# Substitutions in an antibody Fv against a bacterial deaminase

The target is 2-iminobutanoate/2-iminopropanoate deaminase from Pseudomonadota.

Target sequence: MHQRIIPDNVAAPAGAYSHGISTHGPGTCLHVAGQIGMTPQGRLLEGFEAQADQAWKNLVAVLQAAGMDASHLVKVTTYLTRAADLPRLNAIRSVYLGSARPASTLVVVAALAHPDWCFEVEATAFRQD

Starting Fv, with VH and VL each numbered sequentially: VH: EVQLVQSGAEVKKPGSSVKVSCKASGYTFTEYVIHWVRQAPGQGLEWIGEILPEFDIANYNQKFKDRATLTVDKSTSTAYMELSSLRSEDTAVYYCARGAGYFDSDDTEEIWGQGTLVTVSS VL: DIQMTQSPSSVSASVGDRVTITCKASQGVSFYLAWYQQKPGKSPKLLIYAASKLASGVPSRFSDSGSGTDFTLTISSLQPEDFATYFCQQYFGEDYTFGGGTKVEIK

Here is the predicted structure of the unmutated complex.
């Protein structure tokens, strides 16, 4: 069972996340490698919106292959390469998260491993037995 | 109460510029994207662009990129849309709208200003 | 740029009728589609977003079906306050675009 950790001596979360997520008891922990905007056929999509949507689809597909869904997410880390894409992020991210409120890190980095990548997302998930 | 109140109607000559204001109240101005949309008389809606006030980051519809400028004044919680080199086909009602929260995904309510009629005539 | 083709351009209907409006995208937009209602002299009002989700305060007689390129707005039992113009809008592409609108009128 996921427990949201929001202590009184830290400013309240300003968005759809938790300061921490703790899990207890026996279960399966899944570490999802960074997902990029690449289709199952190995084609990198063009543009931020297409890459972000595909990357989230890929993340959800990995969750499903492990018998999980977004409610099992513990931590999500999101990487952008352009601050100009920040206004577009929430419209995409929120569709895949639904009501889930994992711990979250969002950064705008100088580059990802390939210059054509403009979005990457990684995660940790946990499902109790 | 969340409100977006726009400046009054304007009449402009071809070749001039117009700057429409959109004053926000009832929420944390910097946390929400502001969209600008126009509607010519009897016509459909056309997206002009968006601005995220926290970082002063604007994106533009390619059609308007060379003529439109979106800005904000955080101290007055006001967004601005300027359109230059006006033509008669720019005659429209111009709307500002607050999208869903950048920092608050639970706030899905979209709020629109009342619209500003800009008339371009010789 | 993703073009949105909306049909029909107008519908004459009576209170209680079922009304359907279609919207076709020139490229796939996944489920990043919204529907708006607009009454004369008023700002647009969001009805549906994410191709299926009702905006706050929108009655359940409004629904959407479809994904990708083909979408349908349905009003299951038309009410007097539903006579308006309806627009679809995609928010998947770099430039957001609207359909041409469908005016729903009293028969």
């Amino acid at each position: 069972m996921h427990q949201r950790i929001i202590p009184d001596n830290v400013a309240a979360p300003a968005g759809a996340y938790s300061h921490g997520i703790s899990t207890h008891g026996p279960g399966t922990c899944l570490h999802v490698a960074g997902q990029i905007g690449m289709t199952p056929q190995g084609r990198l999509l063009e543009g931020f919106e297409a890459q972000a949507d595909q990357a989230w689809k890929n993340l959800v597909a990995v969750l499903q292959a492990a018998g999980m869904d977004a409610s099992h997410l513990v931590k999500v880390t999101t990487y952008l390469t352009r601050a100009a894409d920040l206004p577009r992020l929430n419209a995409i991210r929120s569709v895949y998260l639904g009501s889930a409120r994992p711990a979250s890190t969002l950064v705008v980095v100088a580059a990802l491993a390939h210059p054509d990548w403009c979005f990457e997302v990684e995660a940790t998930a946990f499902r109790q037995d | 109460e969340v409100q977006l109140v726009q400046s009054g109607a304007e009449v402009k000559k071809p070749g001039s510029s117009v700057k429409v204001s959109c004053k926000a109240s009832g929420y944390t101005f910097t946390e929400y994207v502001i969209h600008w949309v126009r509607q010519a008389p009897g016509q459909g809606l056309e997206w002009i662009g968006e601005i995220l006030p926290e970082f002063d980051i604007a994106n533009y519809n390619q059609k308007f990129k060379d003529r439109a400028t979106l800005t904000v004044d955080k101290s007055t919680s006001t967004a601005y849309m300027e359109l230059s080199s006006l033509r008669s086909e720019d005659t429209a009602v111009y709307y500002c709208a607050r999208g869903a929260g950048y920092f608050d995904s639970d706030d899905t309510e979209e709020i629109w200003g009342q619209g500003t009629l800009v008339t371009v005539s010789s | 740029d993703i073009q949105m083709t909306q049909s029909p351009s107008s519908v004459s209907a009576s209170v209680g009728d079922r009304v359907t409006i279609t919207c076709k995208a020139s490229q796939g937009v996944s489920f990043y589609l919204a529907w708006y209602q607009q009454k004369p002299g008023k700002s647009p009002k969001l009805l549906i977003y994410a191709a299926s989700k009702l905006a706050s305060g929108v009655p359940s007689r409004f629904s959407d079906s479809g994904s990708g390129t083909d979408f349908t707005l349905t009003i299951s039992s038309l009410q007097p306050e539903d006579f308006a113009t309806y627009f679809c809008q995609q928010y998947f592409g770099e430039d957001y675009t609207f359909g041409g609108g469908t005016k729903v009128e009293i028969k």

Nothing here comes from an experiment: every structure and every effect on binding is a prediction.

## CDR-H3 and its neighbours around target Leu86

Trial 1 puts threonine in place of VH Ser105, and the predicted consequence is preserved binding. The serine only grazes target Ala16, Asn90 and Arg101, while threonine, with its extra methyl group, rests against target Ala16 and Ser94. That added contact brings no clear benefit, so the starting design stays.

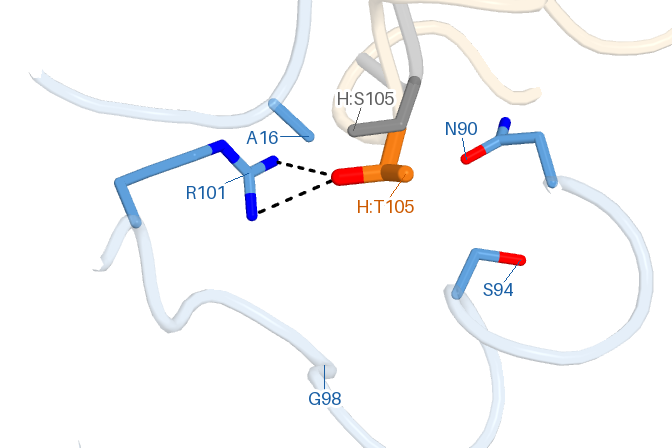
Threonine (orange) in place of VH Ser105 (gray), with target residues including Ala16, Ser94 and Arg101 in blue. Dashes in these pictures mark polar contacts in a single prediction; the discussion ignores those that don't recur across predictions.

Trial 2 combines tryptophan in place of VH Val33 with valine in place of VH Tyr102, and the computed binding call is a large loss. Beforehand, VH Val33 sits against target Pro87 and VH Tyr102 against target Leu86. The variant cannot be placed reliably on the target, so there are no new contacts to read. A bulky indole may not fit where the small CDR-H1 valine does, but the two substitutions are not separated here. Both are dropped.

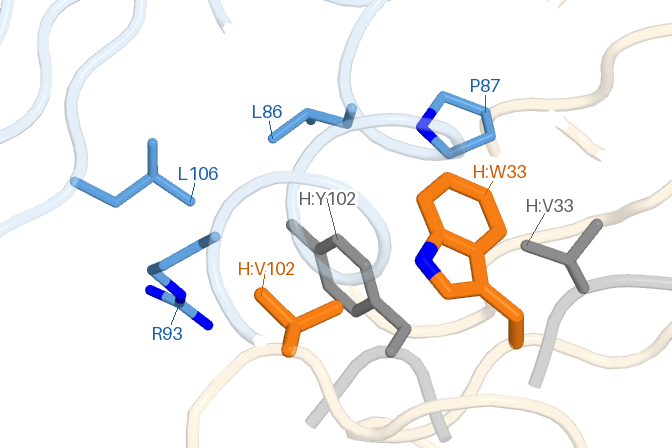
Tryptophan in place of VH Val33 and valine in place of VH Tyr102, with target Leu86, Pro87, Arg93 and Leu106.

In trial 3, it is phenylalanine in place of VH Tyr102 and proline in place of VL Glu94 that are evaluated, and the result is a tighter predicted binder than the start. VH Phe102 keeps the contact with target Leu86 and adds target Leu106; a ring without a hydroxyl plausibly suits those two leucines better. In CDR-L3, position 94 hydrogen-bonds to target Arg88 through its backbone, and proline preserves that bond.

Elsewhere, VH Glu31 meets target Ala14, VH Phe103 settles against target Gly15, and VL Ser30 gains a hydrogen bond to target Asp53. Neither substitution can take the credit alone, and both are carried forward.

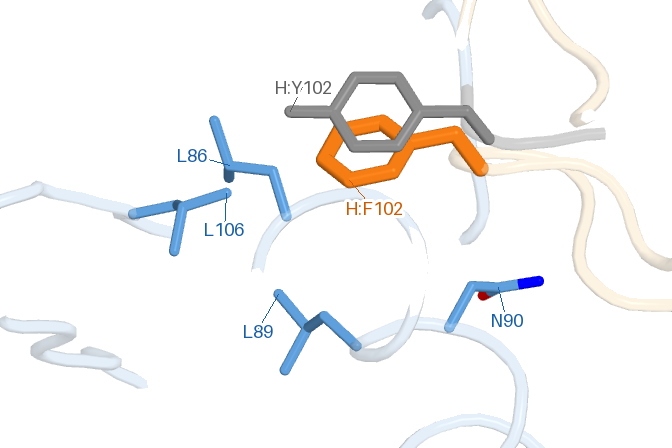
Phenylalanine in place of VH Tyr102, with target Leu86, Leu89, Asn90 and Leu106.

## The VL loops and CDR-H3 along the target helices

Trial 4 uses histidine in place of VL Phe31 and threonine in place of VL Pro94. Binding-wise, the variant is predicted to be unchanged. The smaller, more polar histidine in CDR-L1 holds on to target Val95 but loses target Tyr96. Threonine keeps the backbone hydrogen bond to target Arg88, and VL Gly93 adds another. The bond from VL position 94 thus survives with three quite different side chains. Neither substitution is kept.

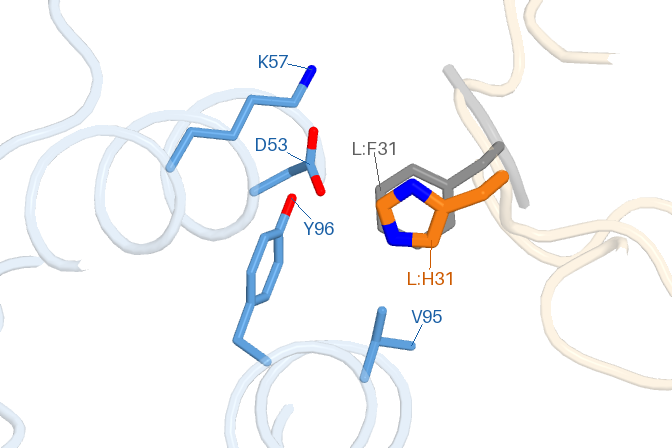
Histidine in place of VL Phe31, with target Asp53, Lys57, Val95 and Tyr96.

Trial 5 grafts glutamine in place of VH Phe102 and arginine in place of VL Phe92 onto the best design so far, which loosens its modelled grip. Glutamine leaves target Leu86 and Leu106 to lie against target Asn90 and hydrogen-bond with it. In CDR-L3, the phenylalanine lies on target Glu49 and Ala50, whereas arginine only skims them and target Glu46, forming no salt bridge despite the nearby acids. VH Asn59 gains packing with target Ala84, but VL Ser30 loses its bond to target Asp53. Giving up aromatic packing is a likely cost, though its division between the sites is unknown. The pair is discarded.

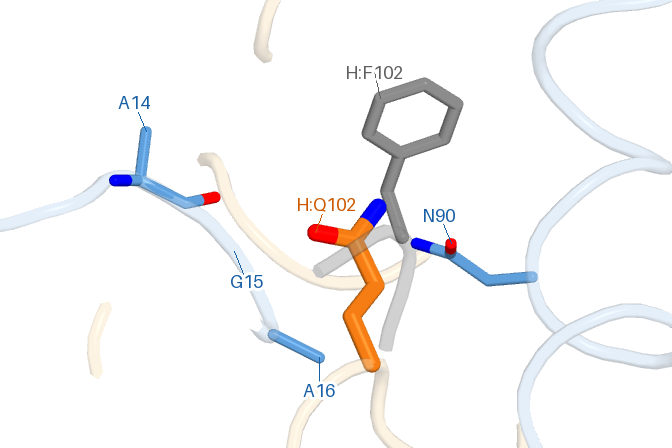
Glutamine in place of VH Phe102, with the earlier binder overlaid on the new pose beside target Ala14, Gly15, Ala16 and Asn90.

Trial 6 puts valine in place of VH Phe102 and glutamate in place of VL Tyr96, with preserved binding as the expected consequence. Valine falls short of both target leucines and just brushes target Asn90. Glutamate trades the tyrosine's hydrogen bond and packing with target Arg88 for a salt bridge. The VL Gly93 backbone also bonds to that arginine, while VL Ser30 lets go of target Asp53.

The salt bridge may offset the lost packing, or both changes may matter little. Since valine is tolerated here, tryptophan becomes the likelier culprit in trial 2. The best design so far stands.

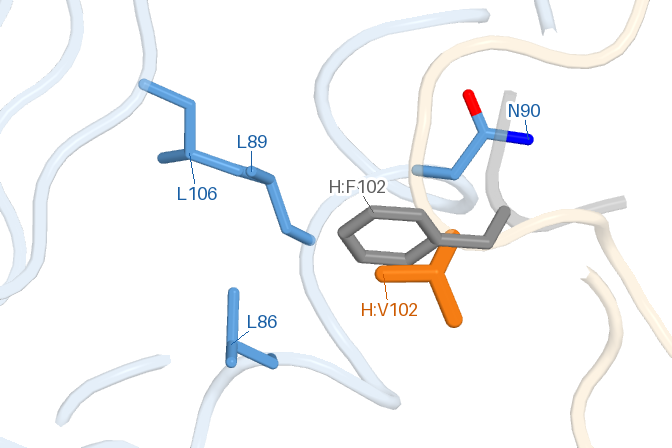
Valine in place of VH Phe102, with target Leu86, Leu89, Asn90 and Leu106.

## The VH loops at target Ala14, Ala84 and Ala91

For trial 7, leucine in place of VH Phe103 with lysine in place of VH Ser105, the predicted binding call is no change. VH Phe103 lies against target Ala14 and Gly15 and makes backbone-to-backbone hydrogen bonds with target Gly15 and Ala16. Leucine retains only glancing contacts, and VH Glu31 also comes away from target Ala14. At VH position 105, a hydrogen bond to target Arg101 gives way to a backbone bond to target Asn90. The contacts with this target loop seem more replaceable than they look. Neither substitution is adopted.

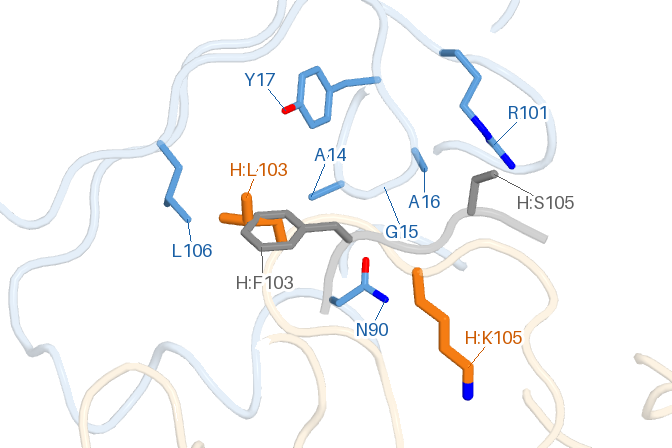
Leucine in place of VH Phe103 and lysine in place of VH Ser105, with target residues including Ala14, Gly15, Ala16, Asn90 and Arg101.

Trial 8 evaluates methionine in place of VH Ile57 and isoleucine in place of VH Phe103, giving a looser predicted binder than the best design so far. In CDR-H2, Ile57 covers target Ala83, Ala84, Leu86 and Pro87; methionine keeps all but the leucine. VH Ile103 leaves the target loop and hardly reaches target Ser94, and the bond from VL Ser30 to target Asp53 disappears. A branched side chain may fill the CDR-H2 patch better than flexible methionine, but the CDR-H3 change could also contribute. Both are left behind.

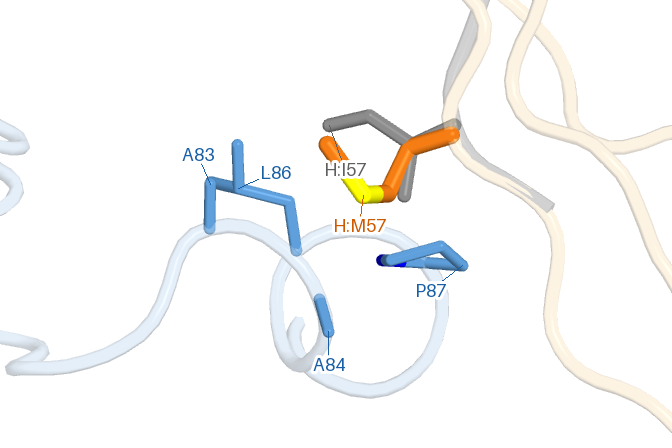
Methionine in place of VH Ile57, with target Ala83, Ala84, Leu86 and Pro87.

Trial 9 uses tyrosine in place of VH Ala100. Binding-wise, the variant is predicted to be improved. Alanine makes only faint contact with target Asn90, while tyrosine reaches target Ala91, whose small side chain probably leaves room for a ring to lie against the helix. The gain comes even though VH Glu31 loses target Ala14 and VL Phe31 loses target Val95. As the sole substitution, VH Tyr100 earns the credit and is carried forward.

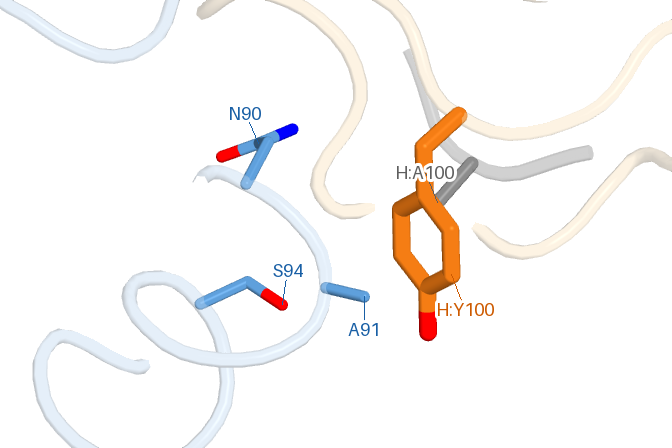
Tyrosine in place of VH Ala100, with target Asn90, Ala91 and Ser94.

In trial 10, grafting threonine in place of VH Phe103 onto that design leaves its computed grip unchanged. In this background, phenylalanine contacts target Gly15 and Tyr17 and shares a backbone hydrogen bond with target Ala16. Threonine simply rests against target Ala14. This is direct evidence that the predictions do not require a ring here, but with nothing gained, phenylalanine stays.

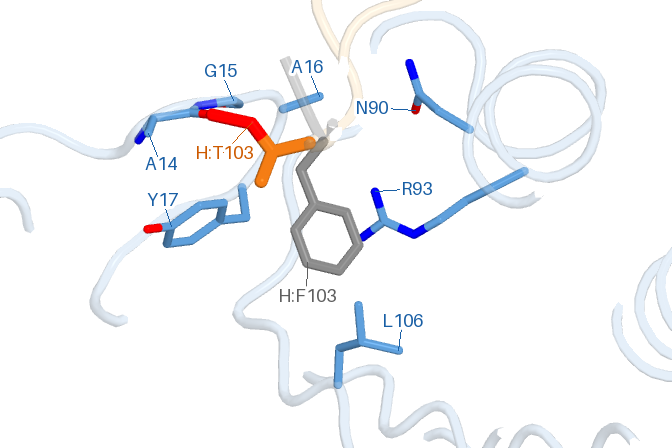
Threonine in place of VH Phe103, with target residues including Ala14, Gly15, Ala16 and Tyr17.

## Around target Asp53, Arg88 and Arg101

Trial 11 puts tyrosine in place of VH Phe102 and phenylalanine in place of VL Tyr32, and the predicted consequence is weakened binding. With its hydroxyl restored, the VH ring loses its close fit against target Leu86 and Leu106. With its hydroxyl removed, the VL ring still lies on target Asp53 and Ile92 but cannot hydrogen-bond to the aspartate. It also loses target Val95, which VL Phe31 regains. A reasonable reading is that a hydroxyl suits the carboxylate and not the leucines, although neither effect is isolated. The pair is rejected.

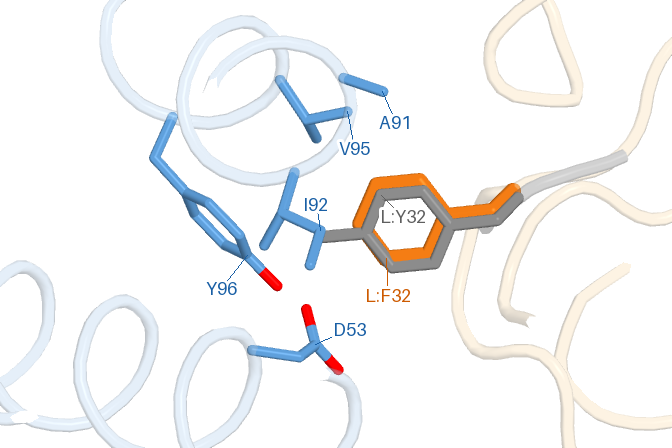
Phenylalanine in place of VL Tyr32, with target residues including Asp53, Ile92 and Val95.

For trial 12, asparagine in place of VH Ser105, the computed call is no change in binding. Serine has no lasting contact in this background, and asparagine only brushes target Ala16, Asn90 and Arg101. Together with the threonine and lysine variants, this suggests a permissive position at the rim. Serine is retained.

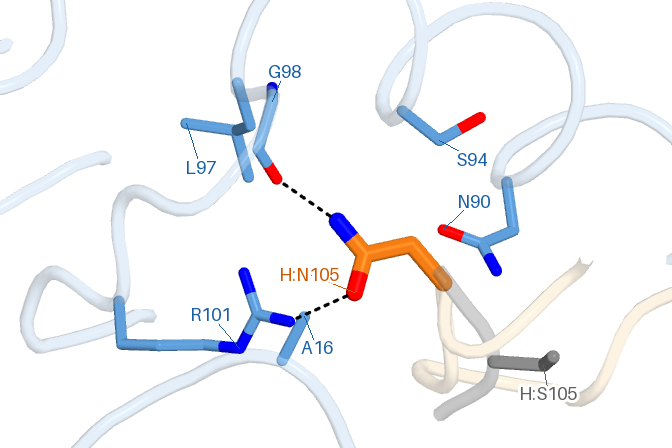
Asparagine in place of VH Ser105, with target residues including Ala16, Asn90 and Arg101.

Trial 13 evaluates aspartate in place of VH Asn59 and glutamine in place of VH Phe103, and the resulting binder is predicted to be far looser than the best design so far. VH Asn59 hydrogen-bonds to the backbone of target Ala84, whereas aspartate, which lacks the amide donor, forms a salt bridge with target Arg88. That arginine loses its packing with VH Glu50 and its hydrogen bond to VL Tyr96. Glutamine exchanges the target loop contacts for a backbone bond to target Asn90, which VH Tyr100 now touches too.

Because VH position 103 tolerates threonine, aspartate is the stronger suspect: its salt bridge may disrupt an arginine that already has good partners. Glutamine is not tested alone, however, and neither is kept.

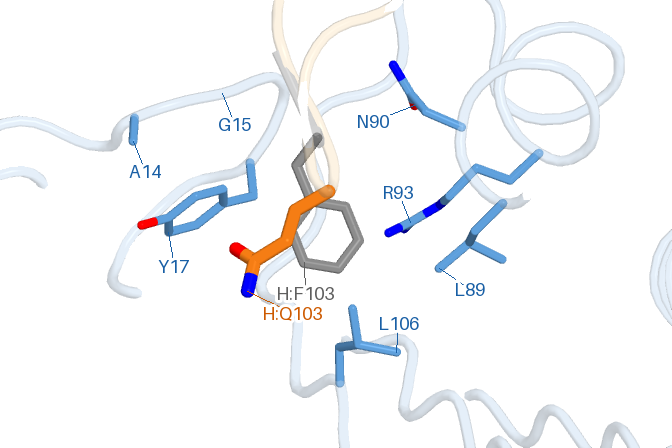
Glutamine in place of VH Phe103, with target residues including Ala14, Gly15, Tyr17 and Asn90.

## The flanks of CDR-H3, with CDR-L2 and CDR-L3

Trial 14 uses alanine in place of VH Tyr100 and threonine in place of VH Ser105. Binding-wise, the modelled variant is impaired. Alanine gives up the contact with target Ala91, and neither serine nor threonine engages the target consistently. Since the same threonine is neutral in trial 1, the loss most likely comes from removing the ring, in agreement with trial 9. The best design so far keeps its tyrosine and serine.

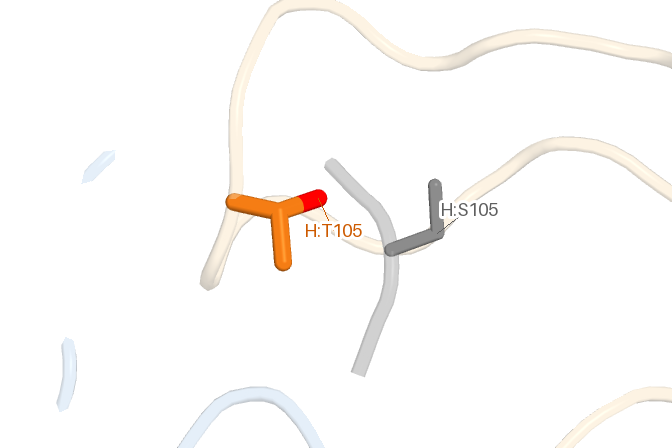
Threonine in place of VH Ser105, with the earlier binder overlaid on the new pose and no target residue near enough to show.

Trial 15 grafts arginine in place of VH Glu109 and glycine in place of VL Ser52 onto the best design so far, which improves its predicted grip. Neither position, in CDR-H3 and CDR-L2 respectively, has a stable target contact before or after. VL Phe31 does gain packing against target Val95 and Tyr96. An indirect effect of charge or loop shape is possible, but the contacts do not reveal the cause or which substitution matters. Both are carried forward.

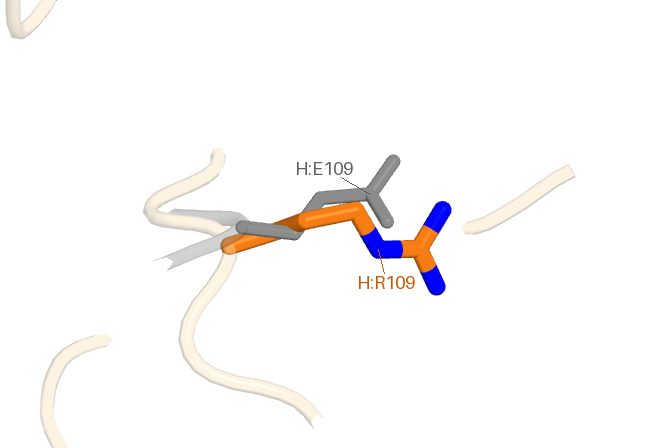
Arginine in place of VH Glu109, with no target residue near enough to show.

Trial 16 puts leucine in place of VL Gly93 and methionine in place of VL Tyr96, and the expected consequence is weakened binding. Glycine lightly touches target Arg88, while leucine makes similarly faint contact with target Glu49 and Ala50. Methionine still lies against target Arg88 but lacks the tyrosine's hydrogen bond, and the backbone bond from VL Pro94 goes too. Unlike the glutamate in trial 6, methionine offers the arginine no strong polar replacement, which may explain the difference. Replacing a flexible glycine could also distort the loop. Both are dropped.

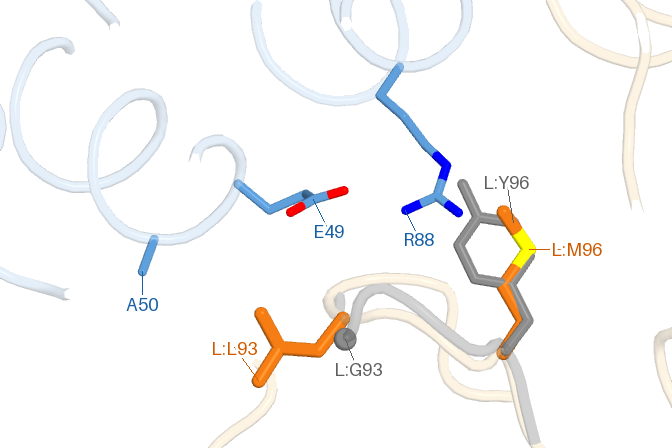
Leucine in place of VL Gly93 and methionine in place of VL Tyr96, with target Glu49, Ala50 and Arg88.

## The whole interface

The best design overall comes from trial 15 and carries VH Tyr100, Phe102 and Arg109 with VL Gly52 and Pro94. It is predicted to bind far better than the start, and its interface is modelled with confidence.

Final Fv: VH: EVQLVQSGAEVKKPGSSVKVSCKASGYTFTEYVIHWVRQAPGQGLEWIGEILPEFDIANYNQKFKDRATLTVDKSTSTAYMELSSLRSEDTAVYYCARGYGFFDSDDTREIWGQGTLVTVSS VL: DIQMTQSPSSVSASVGDRVTITCKASQGVSFYLAWYQQKPGKSPKLLIYAAGKLASGVPSRFSDSGSGTDFTLTISSLQPEDFATYFCQQYFGPDYTFGGGTKVEIK

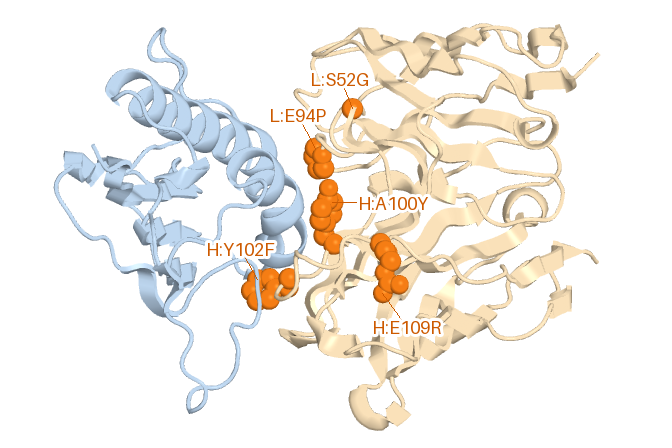
The final complex, with the target in pale blue, the binder in pale orange and side chains that differ from the start as orange spheres.

The predictions favor nonpolar packing over the target's helices. The best-supported choice is tyrosine at VH 100, against target Ala91. Phenylalanine at VH 102 appears to suit target Leu86 and Leu106, although it is only tested in pairs. VH Val33, Leu52, Phe55 and Ile57 cover the patch from target Ala83 to Pro87, and VL Phe31, Tyr91 and Phe92 extend the aromatic surface.

They also favor keeping the polar partnerships. Target Arg88 is held by the acid of VH Glu50, the backbone of VL position 94 and a hydrogen-bonding side chain at VL 96, where tyrosine or possibly glutamate serves. Target Asp53 takes hydrogen bonds from VL Ser30 and Tyr32, and the target Ala84 backbone takes one from VH Asn59. The bonds from VH Gly101 to target Asn90 and from VH Asp106 to target Arg101 are present in both the starting and final designs, but go untested.

VH position 105 tolerates several side chains, and VH 103 accepts threonine and apparently leucine. On the evidence of paired substitutions, the predictions argue against great bulk at VH 33, methionine at VH 57, an acid at VH 59, arginine at VL 92, and removing hydrogen bonds to target Asp53 or Arg88.